The target was phage tail assembly chaperone G from Enterococcus.

Target sequence: MAIKIKFKLNGKNRTFTQQTINARKMRKLFKFYSDMSKVENGETTKSELDVLDDMLILVENFFDDQDVNFDNLLDGLEATELMPTLQDVFEQVAQLGQDEKKI

Starting minibinder: MSEEETERLRREALALGERVKDLQMRRAEELGGDPSRYAKSKEFLKKAIRELNGEQARLTIEQARRVLAEPKPSLFRISMFVITVEGYYLMV

Predicted complex (target, then binder):
Amino acid sequence: MAIKIKFKLNGKNRTFTQQTINARKMRKLFKFYSDMSKVENGETTKSELDVLDDMLILVENFFDDQDVNFDNLLDGLEATELMPTLQDVFEQVAQLGQDEKKI
Amino acid sequence: MSEEETERLRREALALGERVKDLQMRRAEELGGDPSRYAKSKEFLKKAIRELNGEQARLTIEQARRVLAEPKPSLFRISMFVITVEGYYLMV
């Protein structure tokens, strides 16, 4: 039940693994989703760049490995791979959180 | 709300969500990306919608209708919808 992300670092394709997501990390994710719901409902506005930055910061915070950080993600992902890579990580975390509720 | 009404909303949300997801994959391909990168994500979205409560399903329907009504929504705009709905799954 680990989460994984892949991107290029120092010229090599790397896979990083995070075994668990603690409550503080999950709380930040809940806040992000609460904000996204309000934006999608038209209750507030948020720029696309600000949303992207928030996603990158969350991914950085999900992983204990310091090589998974804002700048390395931006440098290590081709433009067409950025959104699917971020979305895949968020989906993994969402699945992990839902599995723990069932226990 | 009755369980039958909730299931009706889920079915509608699923149909609309699938249309938005297909649009996401099409926009990604238009930009030179690989739409197969979104295949796993499409199945996850469908699973998420099947688990929504009635209020979440209603919100999803309205959100999907707004995206589908936009003349030329960007890949990012479409992706915001997908991510938001998948977030409801975590919050259930």

All structures and binding effects described here were computed, and none was measured.

L59Y+I83V ranked lower than the starting design. On binder helix 3, Tyr59 gained a hydrogen bond to target Glu40. On helix 4, Ile83 had packed against target Phe32, Met55 and Gln87, whereas the shorter valine met Tyr33 and Phe90. The new bond may not have made up for the altered packing.

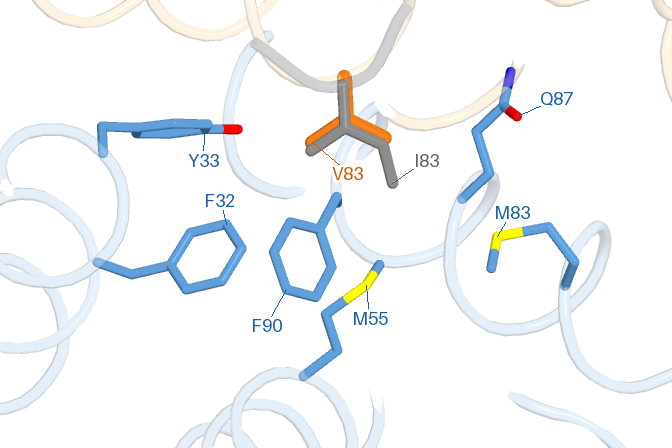
I83V near target Phe32, Tyr33, Met55 and Phe90, with the old side chain gray, the new one orange and target residues blue. The close-ups each come from a single predicted structure, whose polar contacts are dashed; the description keeps to bonds found in a majority of the models.

Predicted affinity decreased with F81K+G87Y. On helix 4, Lys81 formed a salt bridge with target Glu40, and Tyr87 rested against target Tyr33. However, binder Gln63 and Arg66 lost hydrogen bonds to target Asn41 and Glu40, which may have outweighed those gains.

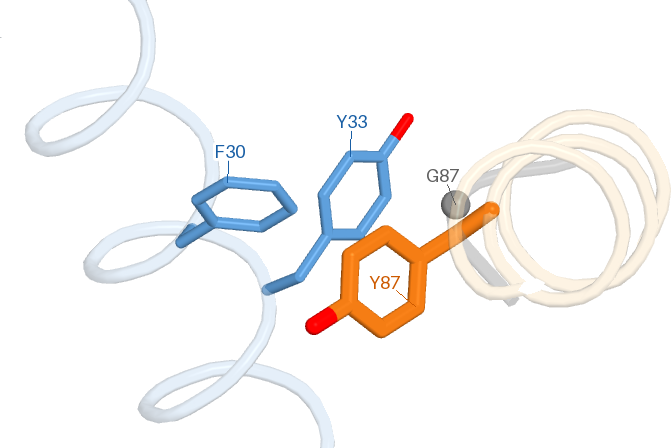
G87Y beside target Phe30 and Tyr33.

Y38F+M80R came out far behind in the prediction. Binder Tyr38, on helix 2, had lain against target Pro84, and Met80, on helix 4, against target Met36 and Val51. The mutant could not be placed reliably, so a penalty for bringing charge to this nonpolar patch is only a guess.

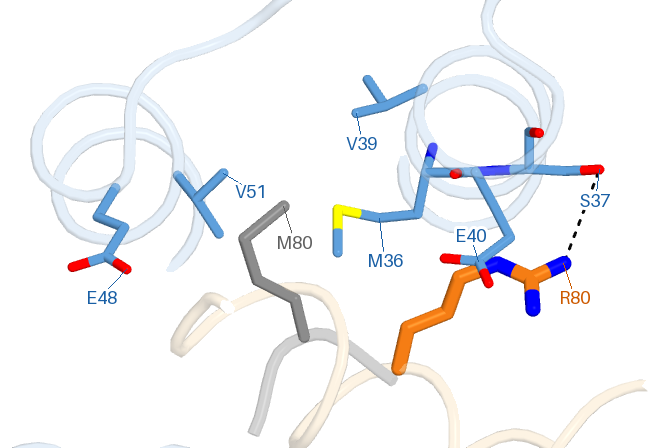
M80R with target Met36, Glu40 and Val51.

T84S+V92A was predicted to bind more weakly than the start. Without its methyl group, binder residue 84 gave up most of its packing on target Met36, Ser37 and Glu40, and binder Tyr88, also on helix 4, lost hold of Ser37. A new backbone hydrogen bond from the terminal Ala92 to target Lys101 apparently did not compensate.

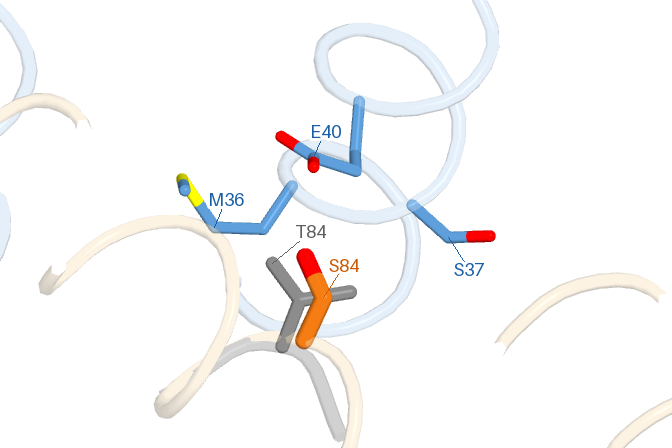
T84S facing target Met36, Ser37 and Glu40.

M80R+Y88F was expected to reduce affinity. Arg80 kept the contacts with target Met36 and Val51 and added a salt bridge to Glu40, while Phe88 lacked the hydroxyl that had bonded to target Ser37. Either that loss or the cost of partly burying arginine could explain the result.

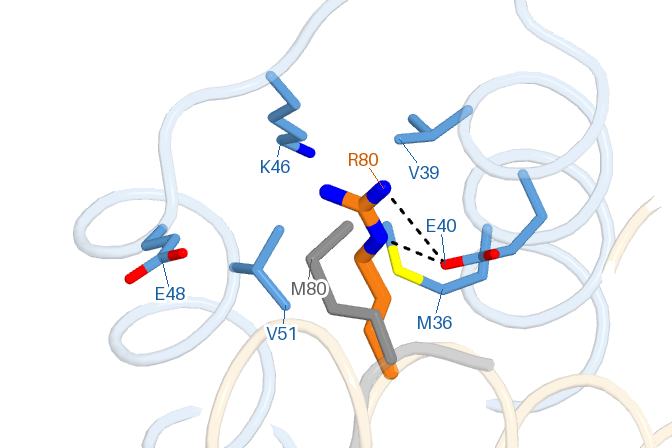
M80R among target Met36, Val39, Glu40 and Val51.

G33A+S41N ranked below the start. Ala33, in a binder loop, packed against target Thr80. On helix 2, Asn41 kept serine's hydrogen bond to target Glu91 but exchanged Gln87 for Asp88. Losses elsewhere may have mattered, including the salt bridge from binder Arg37 to target Glu81.

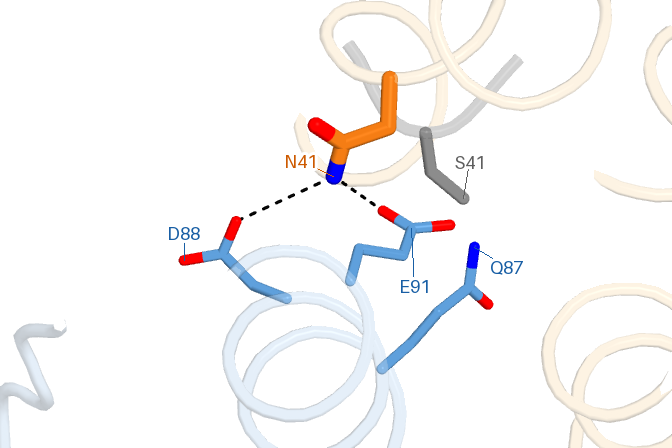
S41N with target Gln87, Asp88 and Glu91.

G32S+Q63N left predicted affinity about unchanged, and the starting design remained the current lead. Ser32 brought the binder loop against target Thr80, while the shorter Asn63 on helix 3 lost a hydrogen bond to target Asn41 and only grazed Glu40. Gains and losses may have cancelled.

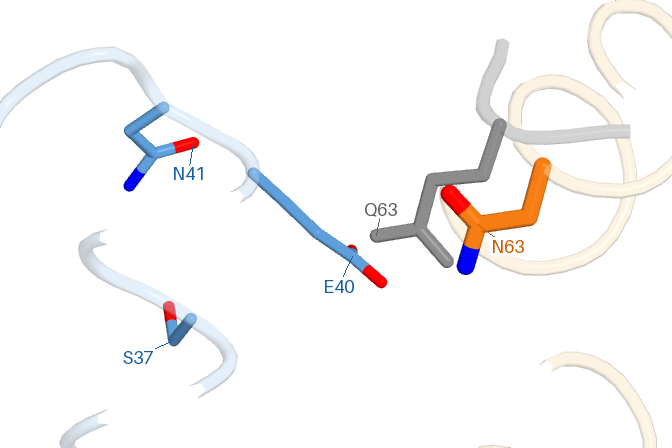
Q63N near target Ser37, Glu40 and Asn41.

With R66K+L90E, predicted affinity fell. Lys66 on helix 3 lost arginine's hydrogen bond to the backbone of target Glu40. On helix 4, Leu90 had nestled among target Met26, Leu29, Phe30, Tyr33, Ala94 and Gly97. Glutamate lost Leu29 and Gly97, and its charge probably suited this hydrophobic pocket poorly.

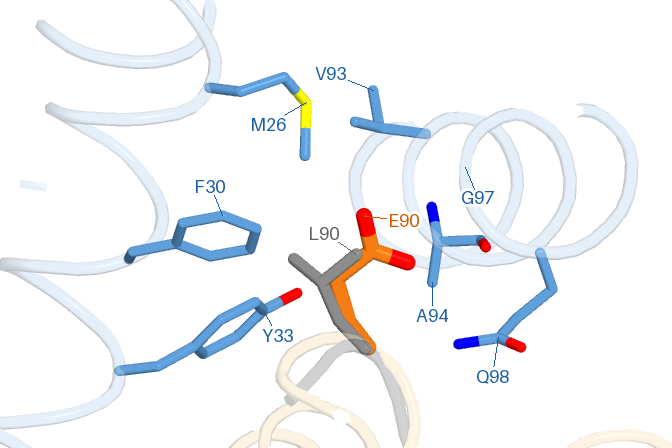
L90E among target Met26, Phe30, Tyr33 and Ala94.

T84S+E86Q was predicted to bind more tightly and became the current lead. On helix 4, Glu86 had held a negative charge close to target Glu91. Neutral Gln86 hydrogen-bonded to the backbone of target Gln87 and Glu91 and packed against Phe90 and Glu91. Since Ser84 again made little contact and had appeared in a lower-ranked design, relief of the repulsion is the likelier cause, although neither mutation was tested alone.

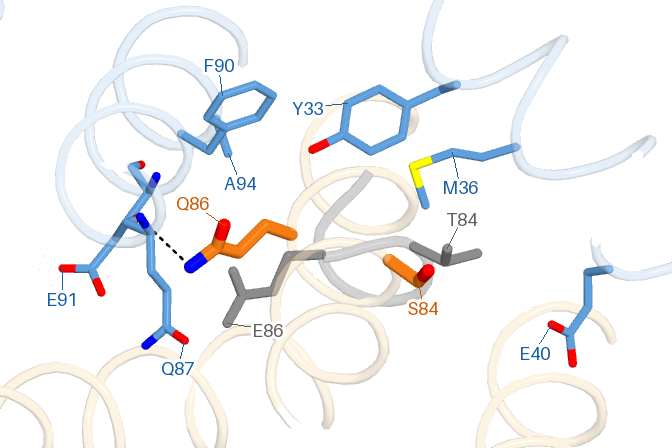
T84S+E86Q with target Tyr33, Met36, Gln87, Phe90 and Glu91.

L31E+V92S came out ahead of that lead in the prediction, and both mutations were carried forward. Residue 31, on binder helix 1, only brushed target Thr80 before and after. At the C-terminus, the loosely engaged Val92 gave way to a serine that hydrogen-bonded to target Gln98 through its side chain, and to Gln98 and Lys101 through its backbone. This anchoring plausibly explains the gain.

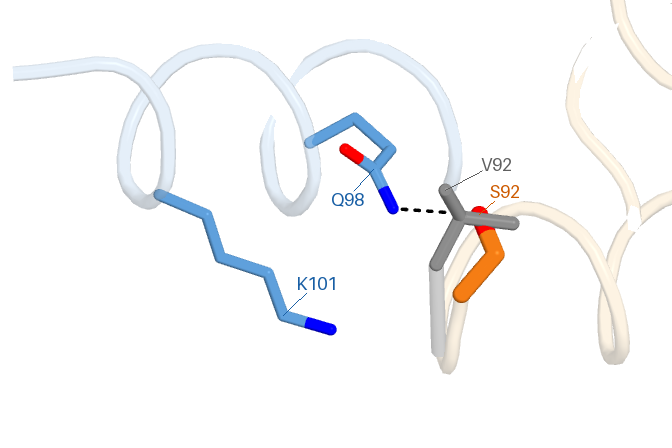
V92S beside target Gln98 and Lys101.

Q24E+F44P ranked lower than the new lead. Glu24 on helix 1 preserved the hydrogen bond to target Gln87, while Pro44 kept contact with target Glu91 but lost Gln95. Proline may have strained binder helix 2, and an added negative charge may be unwelcome near this acidic surface.

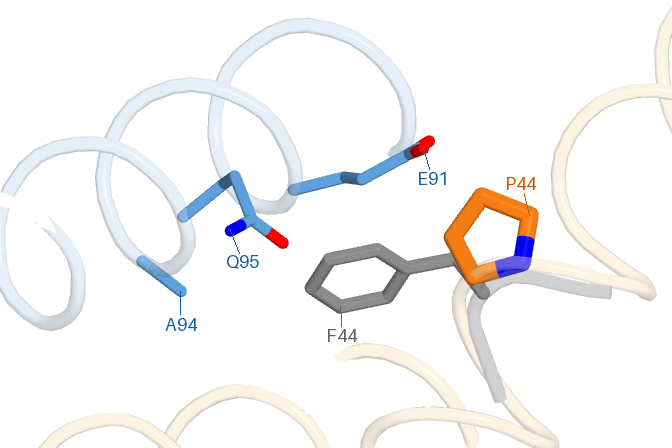
F44P opposite target Glu91, Ala94 and Gln95.

M25E+F76V ranked about level with the current lead and was not kept. Residue 25 on binder helix 1 had no lasting target contact in either form. On helix 4, Val76 retained target Glu48 and Met83 but lost phenylalanine's reach to Val51, Leu52 and Met55. New interactions, including a hydrogen bond from binder Ser74 to target Glu48, may have compensated.

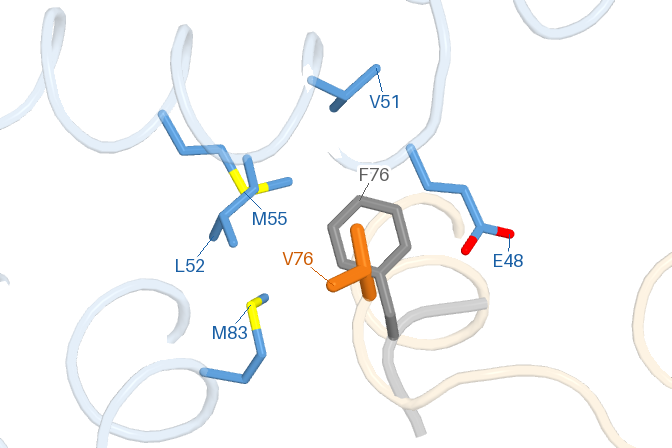
F76V with target Glu48, Val51, Leu52, Met55 and Met83.

Weaker binding was predicted for E62K+F76V. Val76 shed the same hydrophobic contacts, and Lys62 on helix 3 scarcely reached target Asn41. The salt bridge from binder Arg37 to target Glu81, regained in the previous design, did not return here. The smaller side chain at 76 thus seemed tolerable only in some contexts.

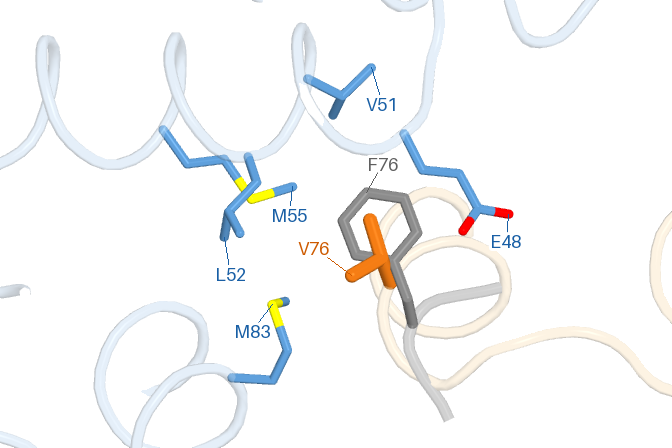
F76V near target Val51, Leu52 and Met55.

A15E+K42R made no appreciable difference to predicted affinity, so the current lead stood. These positions, on binder helices 1 and 2, made no persistent contact with the target before or after, which fits the neutral result.

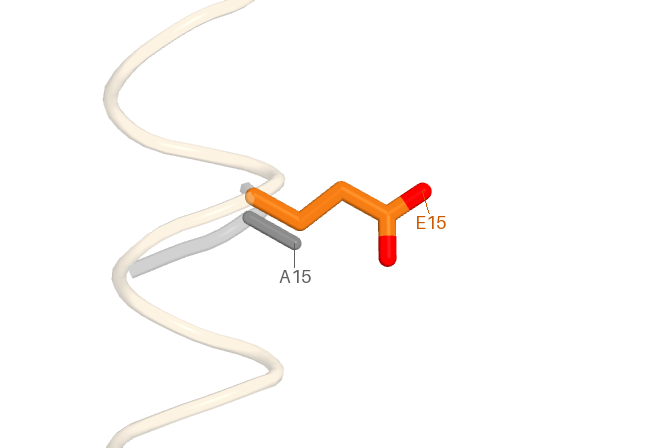
A15E, with no target residue close enough to draw.

Q86E+S92T was expected to reduce affinity sharply. Glu86 restored the like charge beside target Glu91 and lost both the hydrogen bond to its backbone and the packing on Phe90. Thr92 still bonded to target Gln98, but its backbone no longer held Gln98 or Lys101. Both changes probably hurt, in unknown proportions.

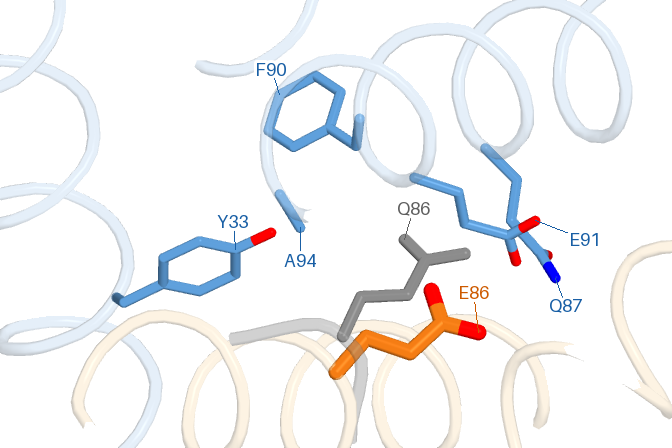
Q86E beside target Gln87, Phe90 and Glu91.

E51S+Q86T roughly tied with the current lead in the prediction and was not adopted. On helix 2, residue 51 lost only a glancing contact with target Lys102. Thr86 packed against target Glu91 without glutamine's hydrogen bond, suggesting that avoiding negative charge here mattered more than that particular bond.

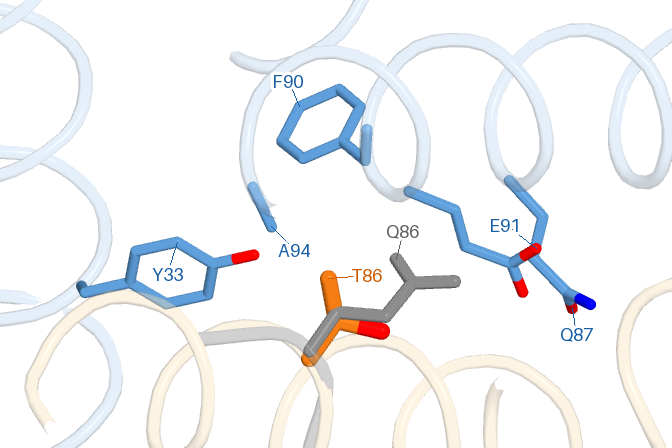
Q86T near target Phe90 and Glu91.

Predicted affinity decreased for V82S+S84V, both on helix 4. Ser82 still lay against target Gln87, and residue 84 traded a marginal contact with target Tyr33 for one with Glu40. The contacts do not explain the decline.

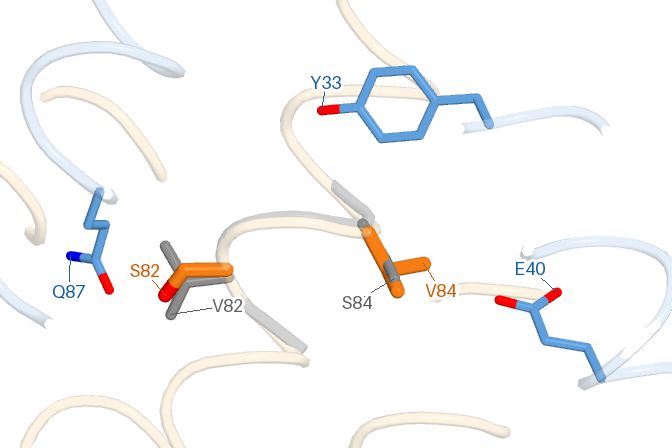
V82S+S84V with target Tyr33, Glu40 and Gln87.

E51R+S92P ranked far lower than the current lead. Arg51 only skimmed target Gln98, while Pro92 lost all of serine's hydrogen bonds to target Gln98 and Lys101. Proline has neither a hydroxyl nor a backbone NH, so it probably unfastened the binder's C-terminus. Binder Lys47 also lost its bond to target Gln95.

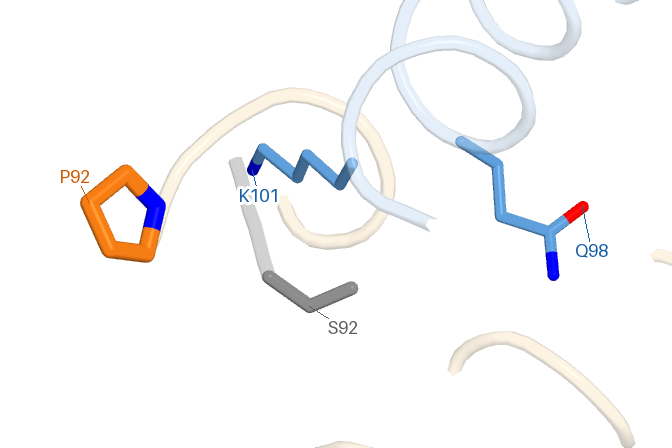
S92P near target Gln98 and Lys101.

E31Q+V82S fell behind in the prediction. Gln31 remained at the fringe, by target Thr80, and Ser82 kept the contact with target Gln87, so the contacts offer no clear cause. Both designs containing V82S ranked lower, hinting that valine's nonpolar bulk helped support helix 4.

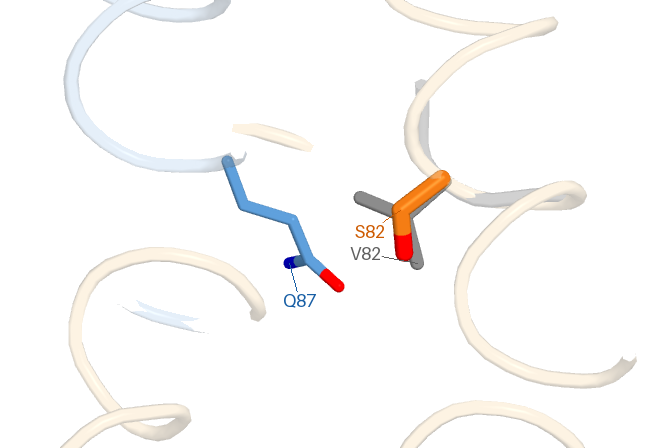
V82S beside target Gln87.

The best design overall carried L31E+T84S+E86Q+V92S. It ranked far higher than the start, and its interface was predicted with confidence.

Final sequence: MSEEETERLRREALALGERVKDLQMRRAEEEGGDPSRYAKSKEFLKKAIRELNGEQARLTIEQARRVLAEPKPSLFRISMFVISVQGYYLMS

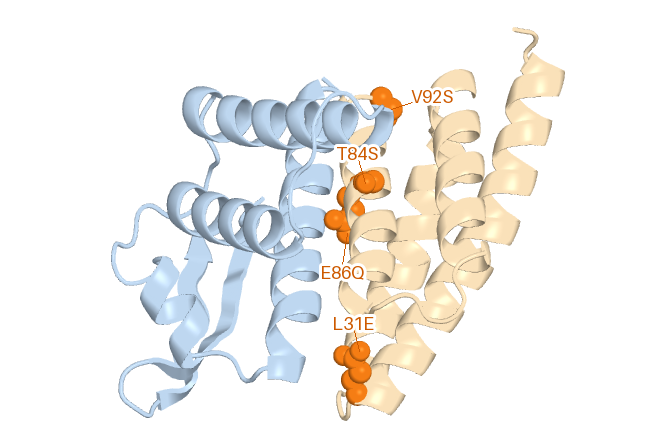
The final complex, with the target pale blue, the binder pale orange and the side chains changed by L31E+T84S+E86Q+V92S as orange spheres.

The predictions favored a binder whose helix 4 laid hydrophobic side chains along the target: Phe76 and Met80 on target Val51 and Met55, Ile83 on target Tyr33, Leu90 in the pocket around target Met26, Leu29 and Phe30, and Met91 on target Phe30 and Tyr33. Binder Tyr38 and Phe44 added aromatic packing from helix 2. Polar contacts bordered this core, with binder Gln24 and Ser41 bonding to target Gln87, Arg37 to target Asp88, and Lys47 to target Gln95.

Although mutations always came in pairs, the clearest predicted preferences were for an uncharged residue at binder position 86, such as glutamine or threonine, facing target Glu91, and for serine at 92, bonding to target Gln98 and Lys101. The predictions disfavored designs with glutamate at 86 or 90, arginine at 80, proline at 44 or 92, or serine at 82. Designs that shrank Phe76 or Ile83, or added a salt bridge to target Glu40 from position 80 or 81, brought no predicted gain.